Client: The target is a DUF1330 domain-containing protein: MPAYVVLTREHTHDAQEMQRYSEKAKAAREGHDPQPLAFYGDFEVLEGSAMEGAVILRFPNMAAARAWYESPAYQEARKHRFLGADYRVFMVEGLEEA

The starting minibinder is: SFSGLSKKEKAELVAIFRPRRAVQKVILGILEKKLNRLKKKKAKNGGKKADKIQKEIETVTRQVIKKIDAIAAYEWMIDSLQR

Structure prediction before any mutation:
């Protein structure tokens, strides 16, 4: 069963910290297998509160997604994301693929 | 996904994406300097003038983050093409 991590950026209040996050998050991919399905592409909010953009990452399974999110490298990057912007981040198990 | 592209086609895309990434990095540097100047200017002012400068900061912040996003996207695509 694949896993999807969905990150929506609600509001940026420190762009320099977001730059630090971006750099460290790139390094945090080492040893993991995220597949970007969407990476801050053009978007439209159809319902609900405004947001600034979204990322959708596919992982081989939920355990792999958790291993990435909980990795020391990603947790270090996340400190800068918390300083730079408000996000909603969740992971969800996908349907069985043929 | 860049599966199905030949080695030559992948190299051609990298050659397109690298200068586009470089342009975004130059624009980012300019916008970051502007943002820093606006933050210093706001710190020296109060009241209605500080509020006006804050709105400019918010506009430039949105421009900066769009460039950060674009650079990161090019980096991911280039890395994928070179695997």
């Amino acid at each position: 069963m694949p896993a999807y991590v969905v990150l929506t950026r609600e509001h940026t209040h420190d762009a320099q910290e977001m730059q630090r996050y971006s750099e460290k998050a790139k390094a945090a991919r080492e040893g993991h297998d995220p597949q970007p399905l969407a990476f801050y592409g053009d978007f439209e909010v159809l319902e609900g509160s405004a947001m600034e953009g979204a990322v959708i990452l596919r992982f081989p399974n939920m355990a792999a997604a958790r291993a990435w999110y909980e990795s020391p490298a990603y947790q270090e990057a996340r400190k800068h994301r918390f300083l730079g912007a408000d996000y909603r981040v969740f992971m969800v198990e996908g349907l069985e693929e043929a | 996904s860049f599966s199905g592209l030949s080695k030559k086609e992948k190299a051609e895309l990298v050659a397109i994406f690298r200068p586009r990434r470089a342009v975004q990095k130059v624009i980012l540097g300019i916008l970051e300097k502007k943002l820093n100047r606006l933050k210093k200017k706001k710190a020296k002012n109060g009241g209605k003038k500080a509020d006006k400068i804050q709105k400019e900061i918010e506009t430039v912040t949105r421009q900066v983050i769009k460039k950060i996003d674009a650079i990161a996207a090019y980096e991911w695509m280039i890395d994928s093409l070179q695997r």

All structures and binding effects here are computed, not measured.

What happens with T to D at position 61 and W to E at position 76? The threonine touches target T12, and the tryptophan lies against target R29, P34, P36, F39 and L57.

Consultant: Predicted binding is weaker. Binder D61 hydrogen-bonds to the target's A15 backbone and E76 pairs with target R29, but glutamate probably covers this largely nonpolar patch poorly. The start remains the template, our best design so far.

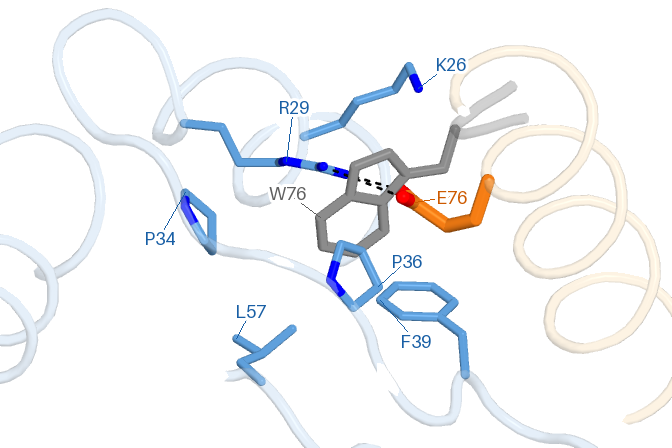
W to E at position 76, old side chain gray and new orange, with target residues including R29, P36 and F39 blue. Each close-up shows one of several predicted models, with close polar atoms joined by dashes; the description keeps to bonds found in a majority of the models.

Client: What about D to W at position 69 with W to D at position 76? The aspartate forms a salt bridge with target R9 and touches target Y40.

Consultant: Predicted binding is far weaker, and no reliable pose emerges. Losing both a charge pair and an aromatic surface is a plausible cause.

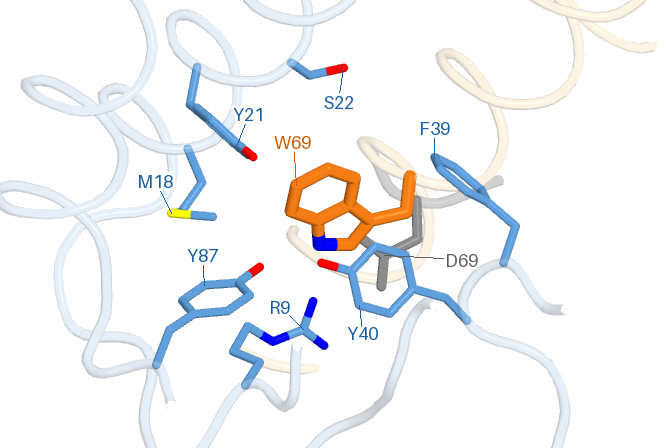
D to W at position 69, near target R9 and Y40.

Client: And L to K at position 28 with E to A at position 32? Both sit on the binder's first helix, grazing target Q19.

Consultant: This mutant is predicted to boost binding and becomes the template. Binder K28 hydrogen-bonds to target Q19, while A32 has no lasting contact. A polar partner may suit that glutamine, though neither swap is tested alone.

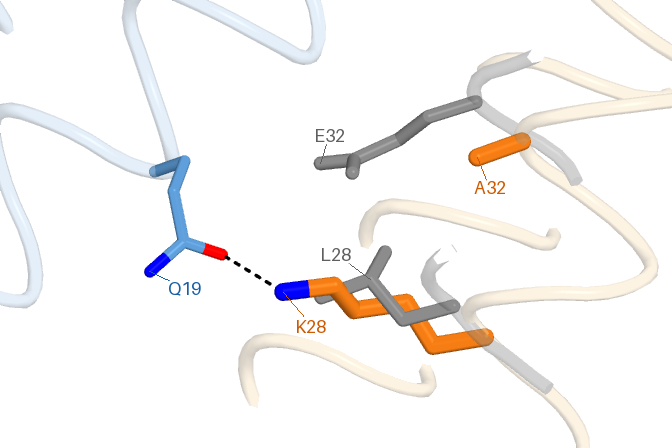
L to K at position 28 and E to A at position 32, beside target Q19.

Client: Take T to S at position 61 and D to L at position 79. In this template, the threonine brushes target T12 and A15, and the aspartate pairs with target K26.

Consultant: Together they are predicted to diminish binding. Serine only skims target A15. Leucine rests against target K26 and R29 but cannot complement their positive charges, which may explain the loss.

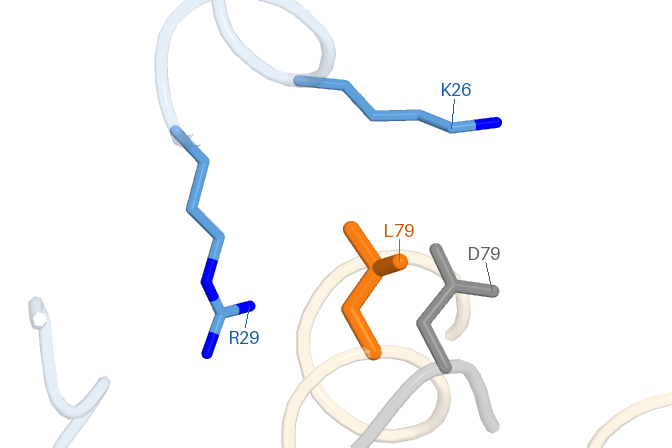
D to L at position 79, with target K26 and R29.

Client: How about R to H at position 62 and A to M at position 73? The originals touch target E52 and F39, respectively.

Consultant: Predicted binding is about the same, so the template stays. Histidine loses target E52 and methionine keeps target F39, suggesting room for a longer side chain there.

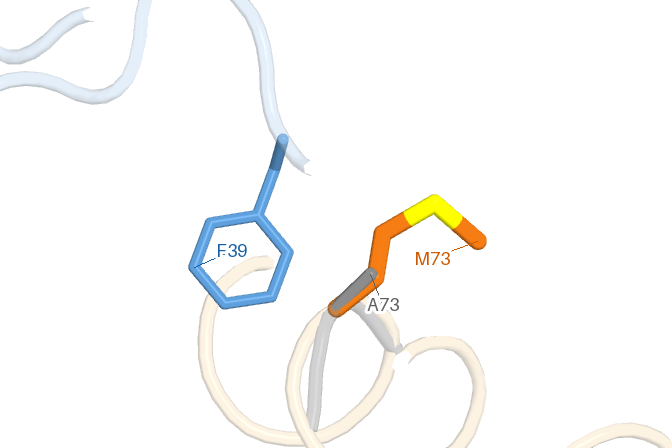
A to M at position 73, beside target F39.

Client: Suppose D to W at position 69 comes with E to W at position 75, replacing the partners of target R9 and K26?

Consultant: Much weaker binding is predicted, with no dependable placement of the binder. Bulky neutral rings probably cannot stand in for the salt bridges.

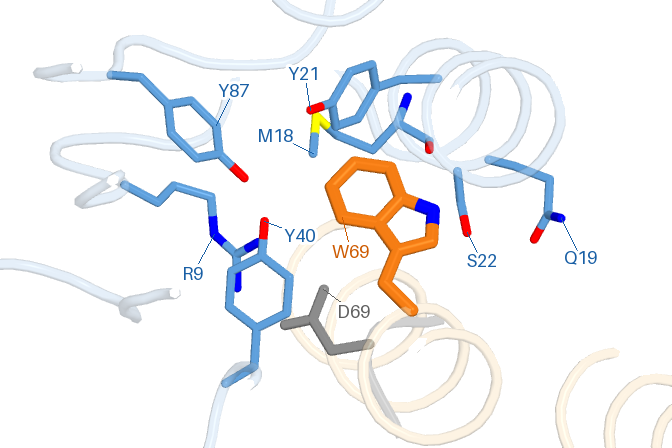
D to W at position 69, overlaid on the template's pose near target R9 and Y40.

Client: What of R to E at position 62 and D to A at position 69? The arginine meets target E52, the aspartate target R9 and Y40.

Consultant: The pair is predicted to diminish binding sharply, and the pose is uncertain. Alanine cannot pair with target R9, and the new glutamate might repel target E52.

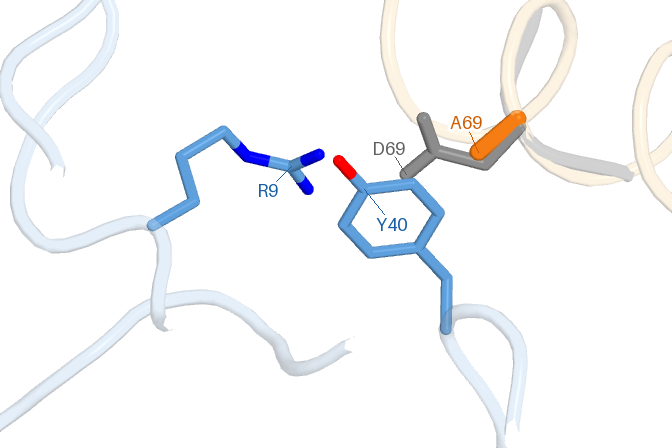
D to A at position 69, with target R9 and Y40.

Client: Consider S to H at position 1 and W to P at position 76. The serine, in a loop, grazes target Q35; the tryptophan covers the patch around target P36.

Consultant: Predicted binding is far weaker. Histidine hydrogen-bonds to target Q35, but proline reaches only target P36. It leaves much of the patch uncovered and may distort the binder's second helix.

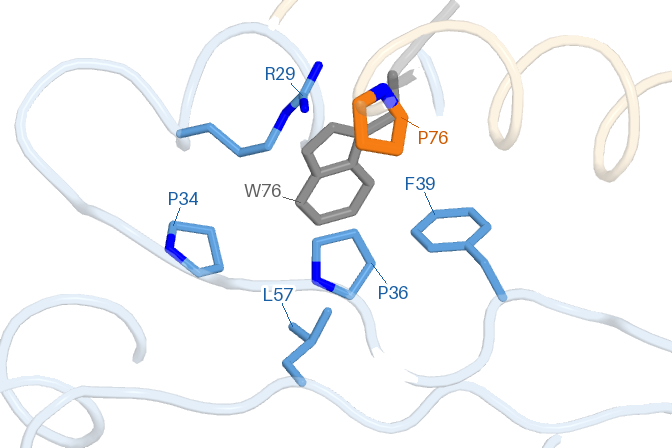
W to P at position 76, near target P34, P36 and F39.

Client: And I to V at position 68 with A to G at position 73? The old residues rest on target Q19 and F39, respectively.

Consultant: Weaker binding is predicted. Valine still reaches target Q19, but glycine hardly meets target F39. Smaller side chains likely fill the interface less well, and glycine can loosen a helix.

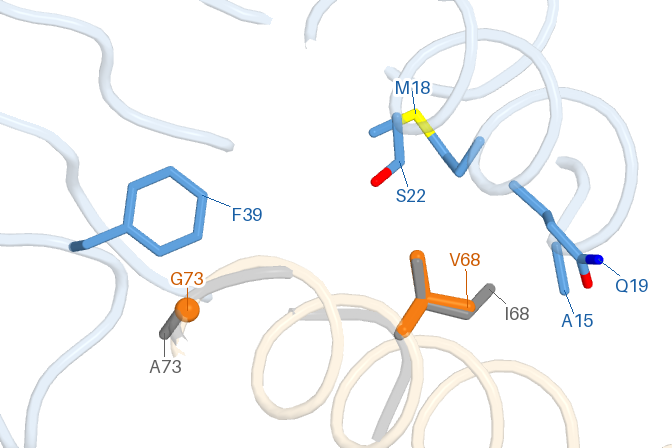
I to V at position 68 and A to G at position 73, with target Q19 and F39.

Client: Now take T to K at position 61, R to M at position 62 and A to R at position 72. These respectively brush target T12 and A15, touch E52 and touch F39.

Consultant: The mutant is predicted to diminish binding. Lysine hydrogen-bonds to the target's T12 backbone, methionine keeps target E52, and arginine adds target S22. However, binder A73 loses target F39, binder W76 loses target L57, and binder R21 nears the like-charged target K26, suggesting a less comfortable fit.

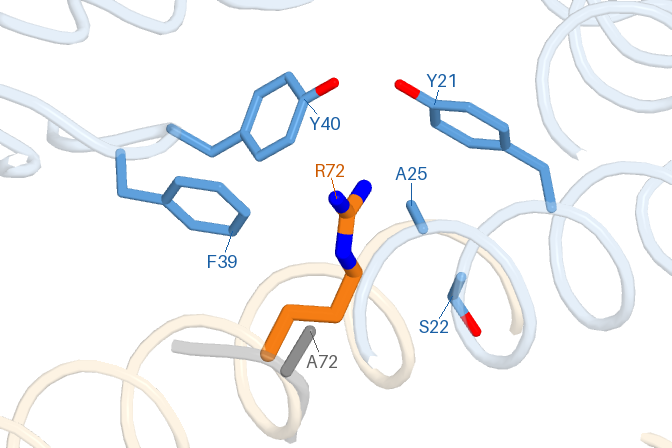
A to R at position 72, near target S22 and F39.

Client: What about K to V at position 25, A to E at position 32 and S to L at position 80? None of the originals contacts the target consistently.

Consultant: Predicted binding is stronger, and all three swaps enter the template. Only leucine gains a contact, with target P36. It plausibly extends the nonpolar cover beside binder W76, though the other swaps may contribute.

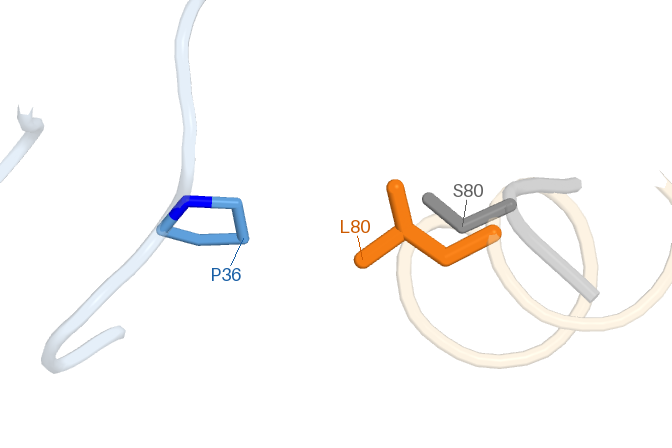
S to L at position 80, beside target P36.

Client: Then L to M at position 35, E to P at position 75 and L to G at position 80? In order, the originals graze target A15, pair with K26 and touch P36.

Consultant: Predicted binding is much weaker, without a trustworthy pose. Proline and glycine remove an acid and a nonpolar side chain, and both probably destabilize the helix.

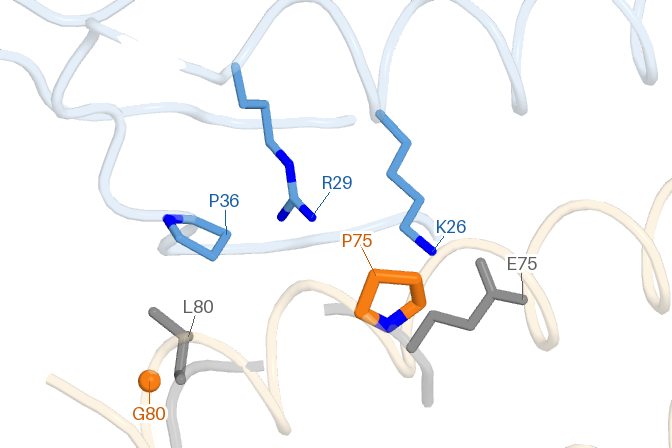
E to P at position 75 and L to G at position 80, with target K26, R29 and P36.

Client: How do I to V at position 65 and D to E at position 79 fare? The isoleucine contacts target T12, A15 and M18; the aspartate now pairs with target R29.

Consultant: They are predicted to boost binding, giving a new template. Both keep the same partners, so the contacts don't explain the gain.

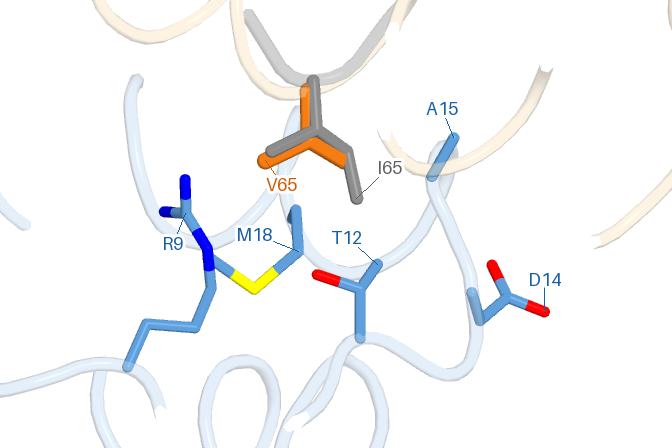
I to V at position 65, near target T12, A15 and M18.

Client: What if V to I at position 65 accompanies I to L at position 68? The valine touches target T12, A15 and M18, the isoleucine target M18 and Q19.

Consultant: Predicted binding is weaker. Position 65 keeps its partners and leucine adds target S22, while binder T61 loses target A15. Side-chain shape may matter here, but either swap could be responsible.

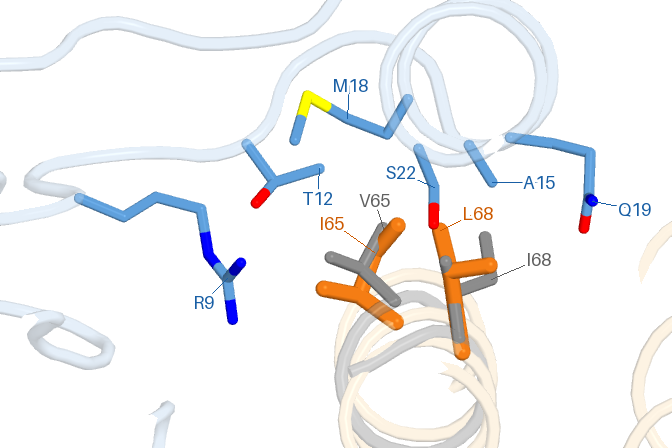
V to I at position 65 and I to L at position 68, with target A15, M18, Q19 and S22.

Client: And E to F at position 32 with E to D at position 75? The former has no stable partner; the latter pairs with target K26.

Consultant: Little changes in predicted binding, and the template stands. Phenylalanine meets target A15 and Q16, while aspartate preserves the salt bridge, suggesting charge matters more than length there.

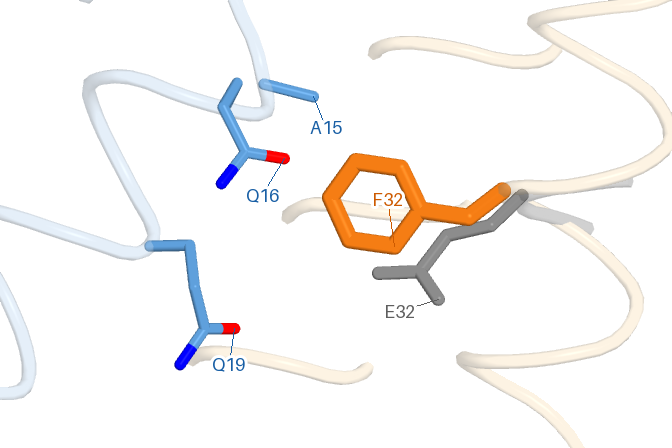
E to F at position 32, near target A15, Q16 and Q19.

Client: What about K to A at position 67 and W to F at position 76? The lysine has no regular target contact; the tryptophan still covers its patch.

Consultant: Predicted binding holds about level, so neither swap is kept. Phenylalanine misses target L57 but retains R29, P34, P36 and F39, so a smaller aromatic ring seems sufficient.

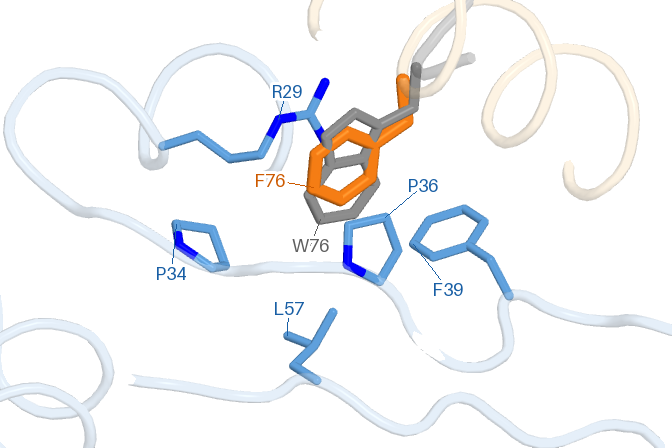
W to F at position 76, with target P36, F39 and L57.

Client: And V to I at position 26, R to K at position 37 and R to K at position 83? None holds a target contact.

Consultant: Predicted binding is essentially unchanged, and the template is retained. The replacements also make no lasting contact, which likely explains their neutrality.

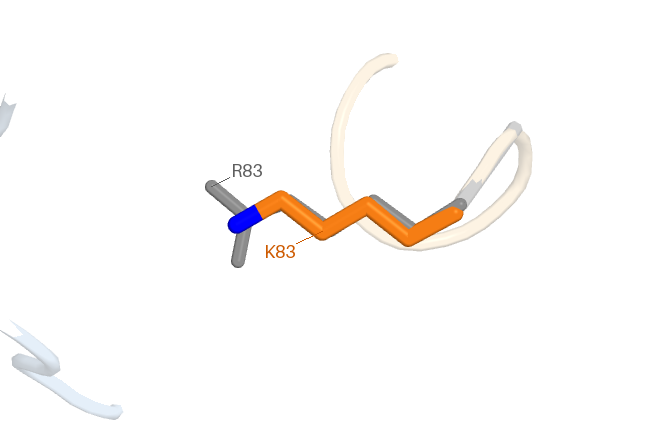
R to K at position 83, with no target residue near enough to draw.

Client: Which design is best overall?

Consultant: The current template, whose predicted binding is far stronger than the start's, with a confidently modelled interface. It differs from the start by V25, K28, V65, E79 and L80: SFSGLSKKEKAELVAIFRPRRAVQVVIKGILEKKLNRLKKKKAKNGGKKADKIQKEIETVTRQVVKKIDAIAAYEWMIELLQR

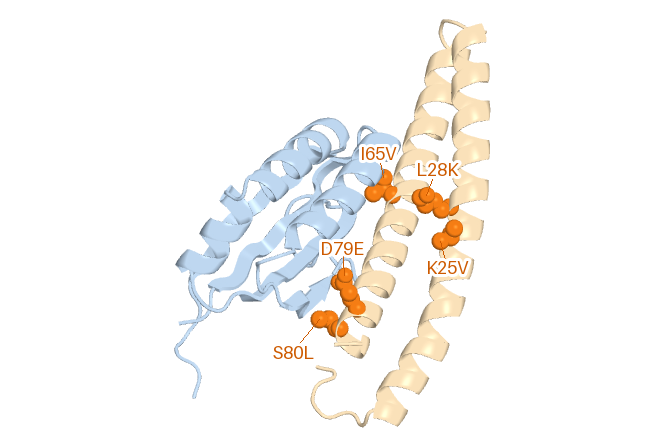
The final complex, target pale blue and binder pale orange, with side chains that differ from the start as orange spheres.

Client: What does this target want from a binder?

Consultant: The predictions favor an interface carried by the binder's second helix. Acids at 69, 75 and 79 meet target R9, K26 and R29. An aromatic residue at 76 covers the patch around target P36 and F39, flanked by leucine at 80, alanine at 72, and alanine or methionine at 73. Valines at 64 and 65 and isoleucine at 68 fit along target A15, M18 and Q19, with threonine at 61 alongside. From the first helix, lysine at 28 offers target Q19 a hydrogen bond.

Although the swaps come in combinations, the predictions consistently disfavor removing those acids, putting an acid at 76, or placing proline or glycine in the second helix.